# Designing a nanobody against a YprB ribonuclease H-like domain-containing protein

Target, YprB ribonuclease H-like domain-containing protein: MDIETTGFIGRSYPTVVGIAVDFPGDWFVEQLVGADITADAIRHVLEGVTTVYTFNGAGFDLPYLAWKPGVDLRRSLDHRDLMQWCRRAGLRGGLKRIEKSLGIQRSLPDVDGYDAVLLWQKYINEQSKDALDLLLEYNRADVENLYVLRNMLEGNHNWR

Starting nanobody, numbered sequentially along the chain: QVQLQESGGGLVQAGGSLRLSCAASGTISSFSNVGWYRQAPGKEREFVATIRRGGNIFYADSVKGRFTISRDNAKNTVYLQMNSLKPEDTAVYYCAVGKYTFGYNPDLADYWGQGTQVTVSS

Folding the sequences together gives this model.
């Protein structure tokens, strides 16, 4: 799971909630956007889920969603923070640095969290669907790479 | 590109039933979001029902318990069974798909059908 916001807790709101959902023999990314980001919608997407994986979600994503839209996933799900797991495995830096060290390919390597804020503003202020599509692609790239990273950490004996 | 074609619309009396079909020219199982939206005259297009790639189903509150979405991946077709129809259900019904977007918001759909008219008389 990975979220996009207009800023930090206090004077912002969530813009995208991306979730890689794992099934027998398949997986795909779900995204909730803008006004669709409600406590009930998030709970519905996570129906039957027992474990959520994030990168630094203990420090940001989970406290944020508990503040707005008011869903505390820490109380209902087992949380596994891939940033903490990477640190225990001797993998250091942010997600992009760890991806590079592991040979994980990244879509949109030149787009960052500040660019994601600007893309949302362009969508809202200029009705730019292209800006929204790029924001969704950015969020999806992060979520897909978290799924790849989790699988690599689980599949490598030295990193367990 | 995916092309979507709706069918099964028409005129029906209140309390009646209709089954809408949406045939796709591509594989719909590759989309995260396959669903139905509707637009009444002078209103914005609104969410009706969606089925996710994993099989989870969402309904608008106004249709919950009356409408059933399903899909047949072998036929590349999505269905909307509409029971206990009300005059308020009168609209053009649209099939839509989204690749990675779970959407109550119609702006998030990637491909749309042409629509089929449903008219419910009192």
């Amino acid at each position: 799971m990975d979220i996009e916001t207009t800023g930090f807790i206090g004077r912002s709101y969530p813009t995208v909630v991306g979730i890689a959902v794992d099934f027998p023999g398949d997986w795909f990314v779900e995204q909730l956007v803008g006004a669709d980001i409600t406590a009930d919608a998030i709970r519905h997407v996570l129906e039957g889920v027992t474990t959520v994986y994030t990168f630094n979600g203990a420090g940001f994503d989970l406290p944020y969603l508990a503040w707005k839209p008011g869903v505390d996933l820490r109380r209902s799900l087992d949380h596994r923070d891939l940033m903490q797991w990477c640190r225990r495995a001797g993998l250091r830096g942010g997600l992009k640095r760890i991806e590079k060290s592991l040979g994980i390919q990244r879509s949109l390597p030149d787009v960052d969290g500040y660019d994601a804020v600007l893309l949302w503003q362009k969508y809202i202020n200029e009705q730019s669907k292209d800006a929204l599509d790029l924001l969704l692609e950015y969020n999806r790239a992060d979520v897909e790479n978290l799924y790849v990273l989790r699988n690599m950490l689980e599949g490598n004996h030295n990193w367990r | 590109q995916v092309q979507l074609q709706e069918s099964g619309g028409g005129l029906v009396q209140a309390g009646g039933s209709l089954r809408l079909s949406c045939a796709a020219s591509g594989t719909i199982s590759s989309f995260s979001n396959v669903g139905w939206y509707r637009q009444a005259p002078g209103k914005e297009r609104e969410f009706v029902a969606t089925i996710r790639r994993g099989g989870n189903i969402f309904y608008a509150d106004s249709v919950k318990g009356r409408f059933t979405i399903s899909r047949d991946n072998a036929k590349n077709t999505v269905y909307l069974q509409m029971n206990s129809l009300k005059p308020e259900d009168t609209a053009v019904y649209y099939c839509a798909v989204g690749k990675y977007t779970f959407g109550y918001n119609p702006d998030l759909a990637d491909y749309w059908g042409q629509g089929t008219q449903v008219t419910v008389s009192s």

All structures and binding effects here are model predictions, so experiments might show something different.

## CDR3 and CDR2 along the target's strands

Round 1 makes two changes in the binder's CDR3, Y100E and Y104R. Tyr100 lies against target Val29 and Arg140, while Tyr104 rests on target Asp36 and forms a backbone hydrogen bond with it. The variant is predicted to engage the target less strongly than the starting sequence, which remains the working design. It has no reliable placement on the target. Both new charges look complementary to their neighbors, but that may not make up for the lost aromatic surface.

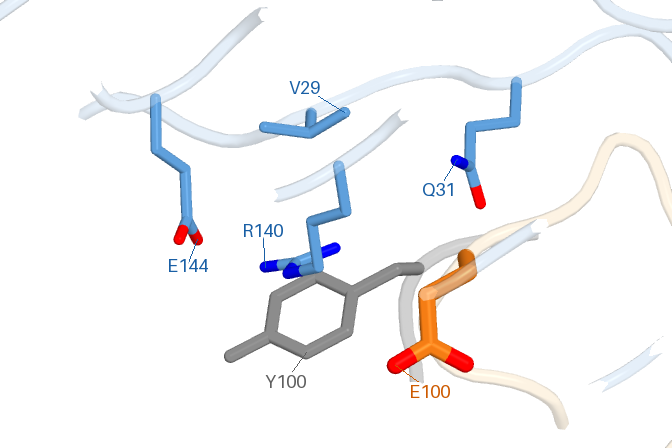
Y100E near target Val29, Gln31, Arg140 and Glu144, with the old side chain gray, the new one orange and the target's residues blue. The close-ups each come from a single predicted structure, whose polar contacts are dashed; the description keeps to bonds found in a majority of the models.

Round 2 pairs R52F in CDR2 with N105V in CDR3. Arg52 lies along target Glu30 and forms a salt bridge with it, and Asn105 only brushes target Asp36 and Tyr123. Here's what the pair does in the model: it lowers affinity sharply, so both changes are dropped. No dependable complex emerges. Each swap puts a hydrophobic group beside an acid, but their effects can't be separated here.

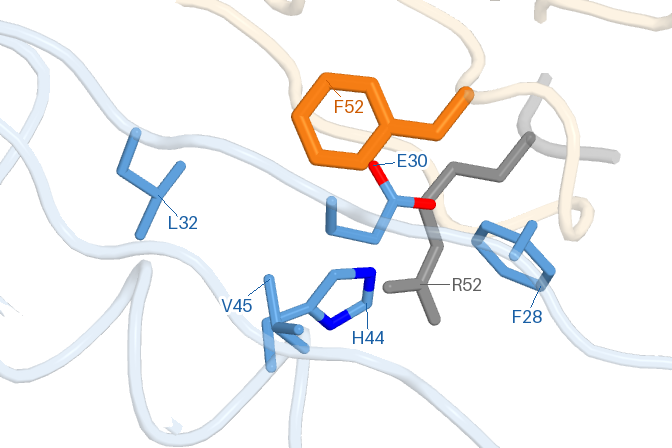
R52F among target Phe28, Glu30, Leu32, His44 and Val45.

Round 3 tries T101I alone. This CDR3 threonine makes only glancing contact with target Gln31 and Leu136. The change likely disfavors complex formation by a wide margin and is discarded. The model can't settle on a binding mode, and such faint original contacts don't explain why. Perhaps the loop needs the hydroxyl or has no room for a larger side chain.

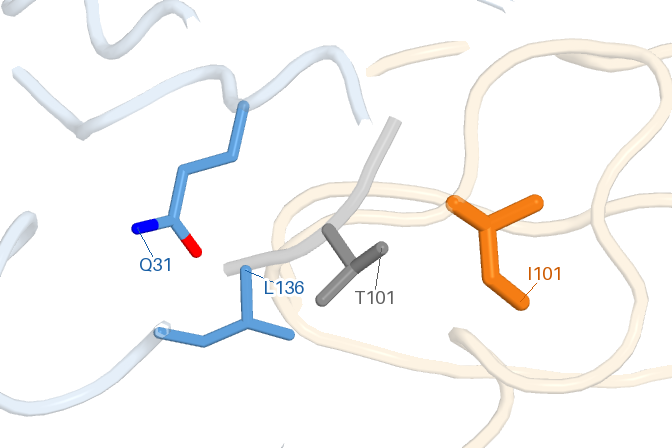
T101I, laid onto the earlier design's pose, beside target Gln31 and Leu136.

Round 4 combines Y100L with D107A in CDR3. Tyr100 covers target Val29 and Arg140, and Asp107 hydrogen-bonds to target Tyr123. This variant is likely to bind far less avidly than the working design, so it is set aside. Its position on the target is uncertain. Leucine lacks tyrosine's flat face for an arginine to lie against, and alanine's side chain can't hydrogen-bond, so either loss could matter.

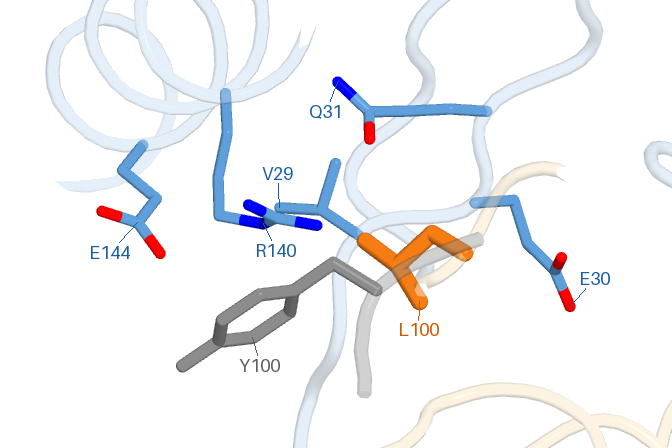
Y100L near target Val29, Glu30, Gln31, Arg140 and Glu144.

Round 5 changes neighboring CDR2 arginines with R52F and R53G. Arg52 pairs with target Glu30, while Arg53 pairs with target Asp26 and leans on Phe28. Relative to the working design, the variant probably binds much worse, and neither change is kept. No convincing pose is found. Stripping both positive charges from a loop that faces acidic residues is a plausible cause, as is losing Arg53's contact with the target ring.

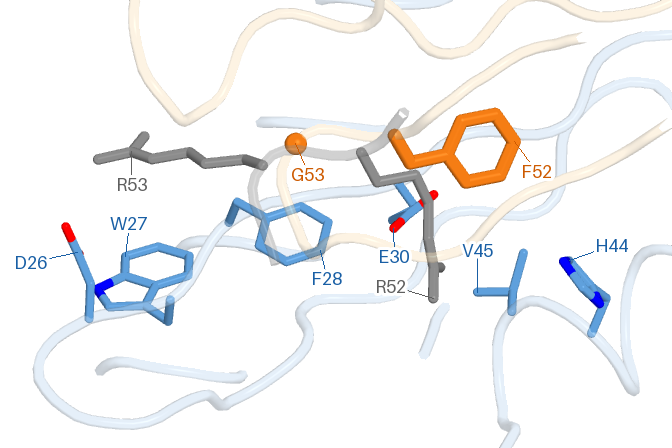
R52F and R53G facing target Asp26, Phe28, Glu30 and His44.

## The Asp36 loop and the His44 helix

Round 6 brings G54T in CDR2 together with Y104K in CDR3. Gly54 just grazes target Phe23 and Phe28, and Tyr104 sits against target Asp36 with its backbone hydrogen bond. The variant is predicted to engage the target more strongly, and it becomes the working design.

Thr54 now nestles against target Phe28, Lys104 keeps the backbone bond to Asp36, and binder Arg52 gains a hydrogen bond to the backbone of target His44. Threonine plausibly fills space that glycine left empty, and lysine suits an acidic neighborhood, although no salt bridge appears. Either change could be responsible.

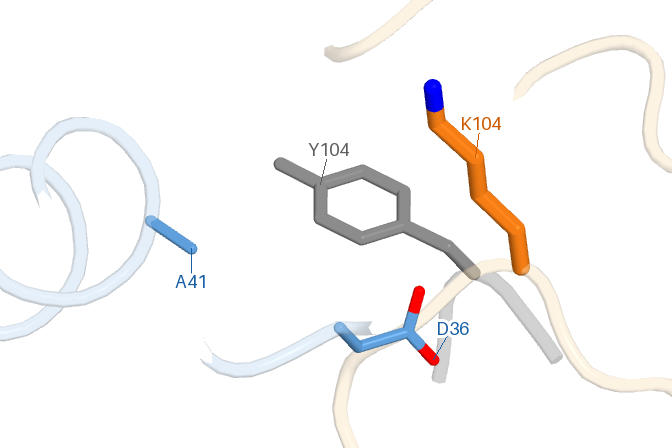
Y104K beside target Asp36 and Ala41.

Round 7 tests F58N and G103R. Phe58 in CDR2 rests against target His44, and Gly103 in CDR3 lightly touches target Asp36. The predicted effect is a steep drop in affinity, so the working design stands. The model gives no trustworthy arrangement. Asparagine may be a poor substitute for a ring against histidine, or the long arginine may not fit at the turn of the loop.

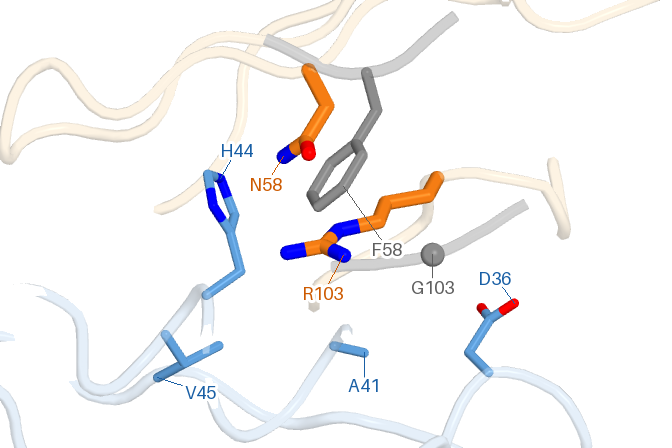
G103R and F58N near target Asp36, Ala41, His44 and Val45.

Round 8 makes N56R and Y100I. Asn56 in CDR2 hydrogen-bonds to target Glu47. Tyr100 contacts target Val29 and Arg140, and its backbone pairs with that of target Gln31. Together the changes likely disfavor complex formation heavily, and they are not carried on. With no reliable pose, I can only suggest that arginine is too long for asparagine's spot, or that the tyrosine ring is missed.

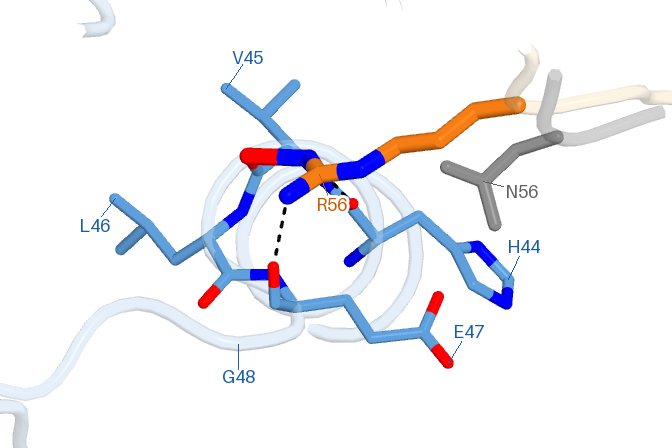
N56R beside target His44, Val45, Leu46, Glu47 and Gly48.

Round 9 tries G103I alone, at the glycine that skims target Asp36. The variant is expected to bind far less avidly, leaving the working design as it was.

Ile103 presses against Asp36 and makes a backbone hydrogen bond to it. Binder Ser32, Tyr100 and Thr101 also gain contacts with target Phe28, Gln31 and Glu30, respectively. However, Arg52 loses its bond to the target His44 backbone, Asn56 lets go of target Glu47, and Tyr100 leaves target Val29. The local gain may come at the cost of CDR2's hold around the helix.

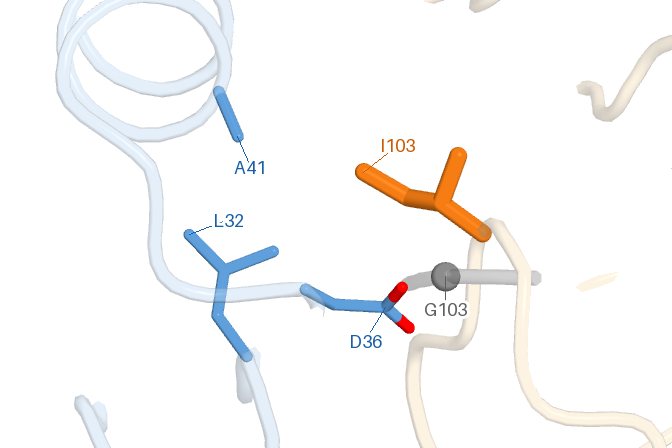
G103I near target Leu32, Asp36 and Ala41.

Round 10 pairs R52Y with F58N. Arg52 now links target Glu30, the His44 backbone and Val45, while Phe58 lies against His44. Compared with the working design, this probably binds much worse, so both are dropped. The complex is poorly defined. F58N is shared with round 7, which casts suspicion on losing that ring without isolating it.

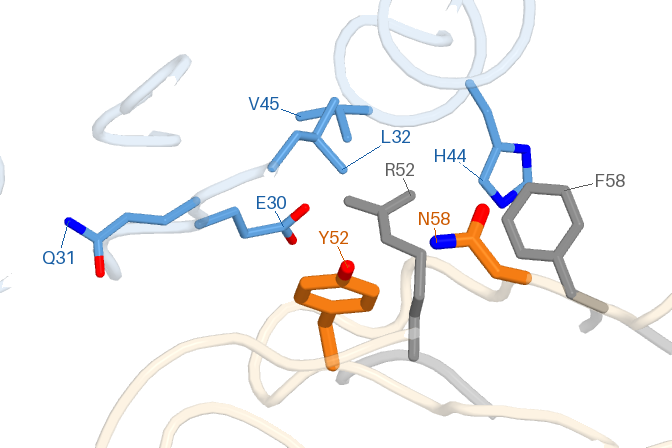
R52Y and F58N near target Glu30, Leu32, His44 and Val45.

Round 11 combines I57T with G103I. Ile57 in CDR2 has no lasting contact with the target at this stage, and Gly103 grazes target Asp36. The modelled variant engages the target more strongly, and both changes enter the working design.

Thr57 and Ile103 only brush target His44 and Asp36, respectively. Elsewhere, binder Ser32 meets target Phe28, Asn33 hydrogen-bonds to Glu30, and Arg52 settles against His44. Binder Tyr100 loses target Val29, and Asp107 loses Tyr123. Since I57T is the only difference from round 9, it seems to make Ile103 acceptable, perhaps by letting CDR2 seat differently. We can't tell whether Ile103 itself helps.

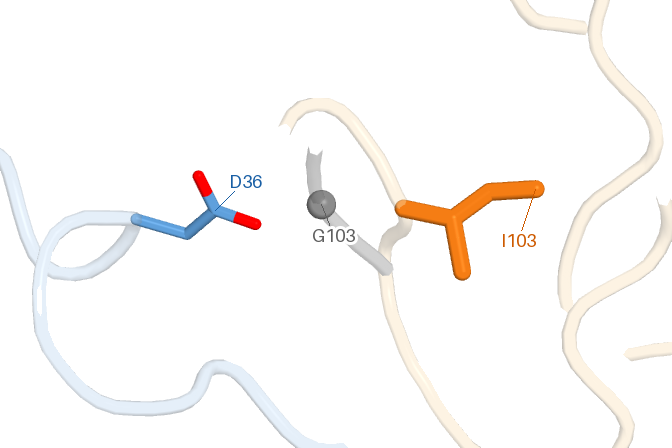
G103I beside target Asp36.

## CDR1 and Arg52 around Glu30

Round 12 moves to CDR1 with S32V and N33Q. Ser32 touches target Phe28, and Asn33 hydrogen-bonds to target Glu30. Here the model says affinity goes down, so neither is kept. Val32 reaches both Phe28 and Glu30, but Gln33 makes no consistent contact, and binder Phe102 comes away from target His44. Glutamine's extra carbon may carry its amide out of hydrogen-bonding position.

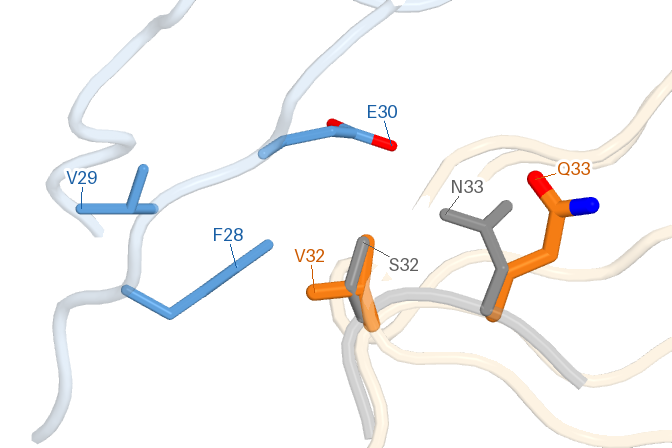
S32V and N33Q beside target Phe28, Val29 and Glu30.

Round 13 tries N33D and F58L, at the asparagine bonded to target Glu30 and the ring resting on target His44. The pair likely disfavors complex formation strongly and is left behind. No clear binding mode results. Aspartate would put a negative charge beside Glu30, and leucine offers His44 no aromatic face, so both are suspects.

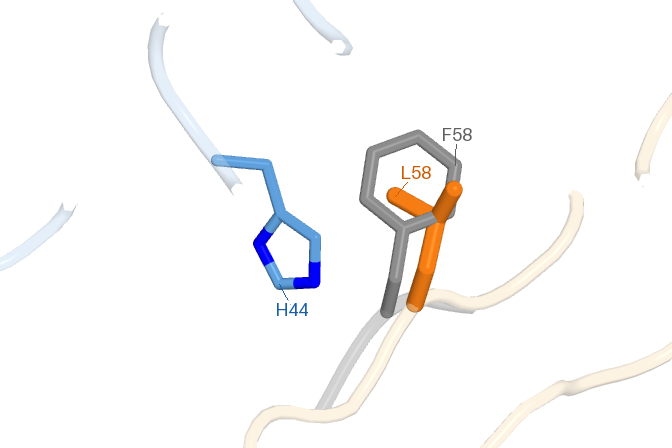
F58L next to target His44.

Round 14 tests R52F alone. Arg52 contacts target Glu30, His44 and Val45, with a salt bridge to Glu30 and a hydrogen bond to the Val45 backbone. The variant is likely to bind about as well as the working design, which keeps its arginine.

The pose shifts, with Phe52 lying against Glu30 and Val45. Binder Thr54 trades target Phe28 for Val21, Asn56 trades Glu47 for the His44 and Val45 backbones, and Asn33 loses its bond to Glu30. These new contacts apparently offset the lost ones. The salt bridge is therefore dispensable in this background, and rounds 2 and 5 may reflect the partner changes or the earlier sequence.

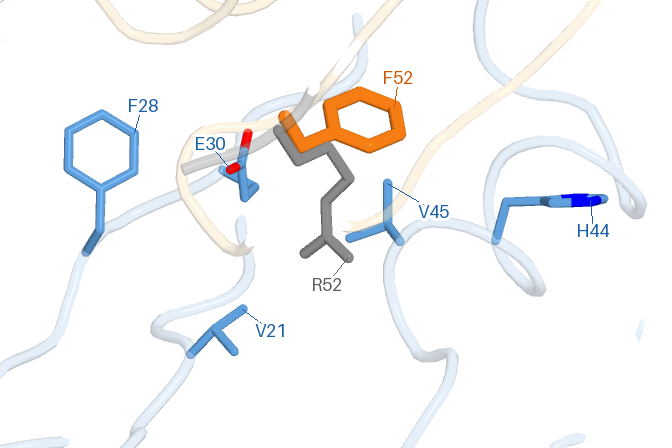
R52F among target Val21, Phe28, Glu30, His44 and Val45.

Round 15 makes S32T, at the serine touching target Phe28. It probably binds about the same as the working design, so serine stays. Thr32 contacts Phe28 and Glu30 and hydrogen-bonds to the target Val29 backbone, yet these additions bring no clear predicted gain. Tolerance of a branched residue here hints that N33Q was the larger problem in round 12.

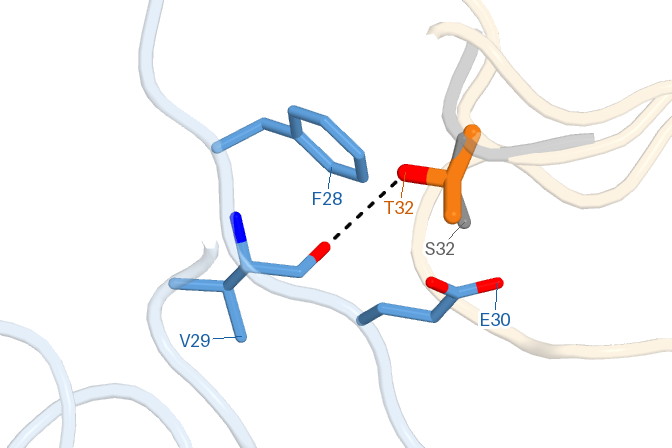
S32T beside target Phe28, Val29 and Glu30.

## CDR2 and CDR3 at the edges of the site

Round 16 tries T57G, at the threonine that lightly touches target His44. The variant is predicted to engage the target more strongly and becomes the working design.

Gly57 still only skims His44, but neighboring Asn56 now hydrogen-bonds to both the side chain and backbone of that histidine. Binder Ser32 also reaches target Glu30. The benefit looks indirect: glycine allows backbone angles that other residues resist, which may let CDR2 present Asn56 better.

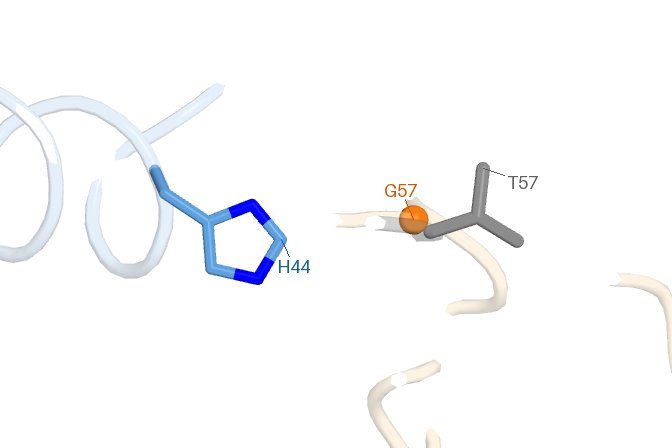
T57G next to target His44.

Round 17 pairs T54A with Y100S. Thr54 sits against target Phe23 and Phe28, while Tyr100 rests on target Arg140 and pairs with the Gln31 backbone. The pair lowers predicted affinity a great deal and is not adopted.

Ala54 hardly reaches Phe28, and Ser100 hydrogen-bonds to Gln31 but leaves Arg140. Binder Thr101 gains bonds to target Glu30 and the Gln31 backbone, and Asp107 regains Tyr123. Meanwhile, binder Phe102 loses its Gln31 backbone bond and its Asp36 contact, and Ser32 leaves Glu30. The new polar contacts apparently can't replace the lost packing.

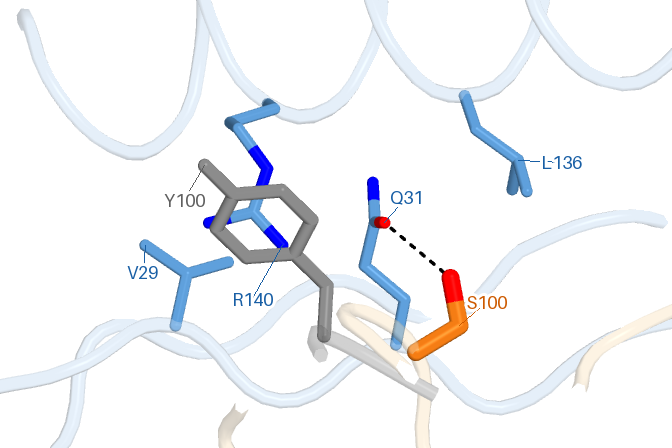
Y100S near target Val29, Gln31, Leu136 and Arg140.

## What this target wants

The best design overall comes from round 16 and carries G54T, I57G, G103I and Y104K. It has a confidently modelled interface and is predicted to bind far better than the starting nanobody.

Final sequence: QVQLQESGGGLVQAGGSLRLSCAASGTISSFSNVGWYRQAPGKEREFVATIRRTGNGFYADSVKGRFTISRDNAKNTVYLQMNSLKPEDTAVYYCAVGKYTFIKNPDLADYWGQGTQVTVSS

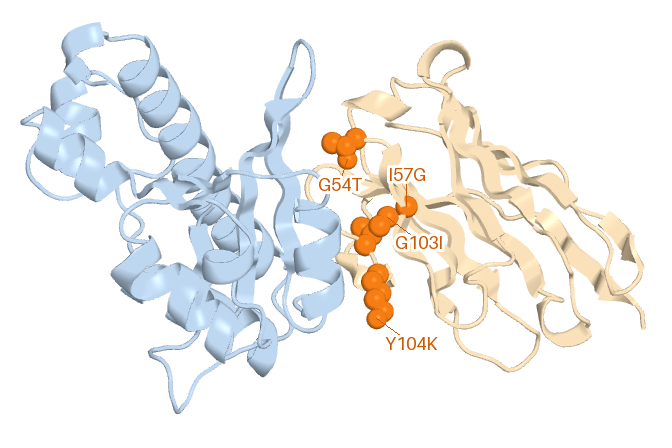
The whole final complex, with the target pale blue, the binder pale orange and side chains that differ from the start shown as orange spheres.

The predictions favor a CDR3 that pairs its backbone with target Gln31, through Tyr100 and Phe102. Keep both rings: Tyr100 meets target Arg140, and Phe102 spans target Leu32, Asp36, Ala41 and His44. Every variant lacking Tyr100 fares worse, although each carries a second change. Keep the small, polar Thr101 too. Binder Lys104 and Asn105 hold target Asp36 through backbone hydrogen bonds, and hydrophobic Leu108 covers target Val33.

On the target's strands, the models favor Arg53 against Asp26 and Phe28, a compact side chain like Thr54 against Phe23 and Phe28, serine or threonine at binder position 32, and a short neutral amide at 33 for Glu30. Position 52 spans target Glu30 and Val45, with arginine or, in the later background, phenylalanine. Around target His44, they favor Asn56 for hydrogen bonding, a flexible Gly57 and an aromatic Phe58, though the evidence for 56 and 58 comes from contacts and paired changes.

The predictions argue against trading interface rings for smaller side chains, removing both CDR2 arginines, or introducing Ile103 while Ile57 remains. Added contacts at one position are no guarantee of better predicted binding, so check what the neighboring loops gain or give up.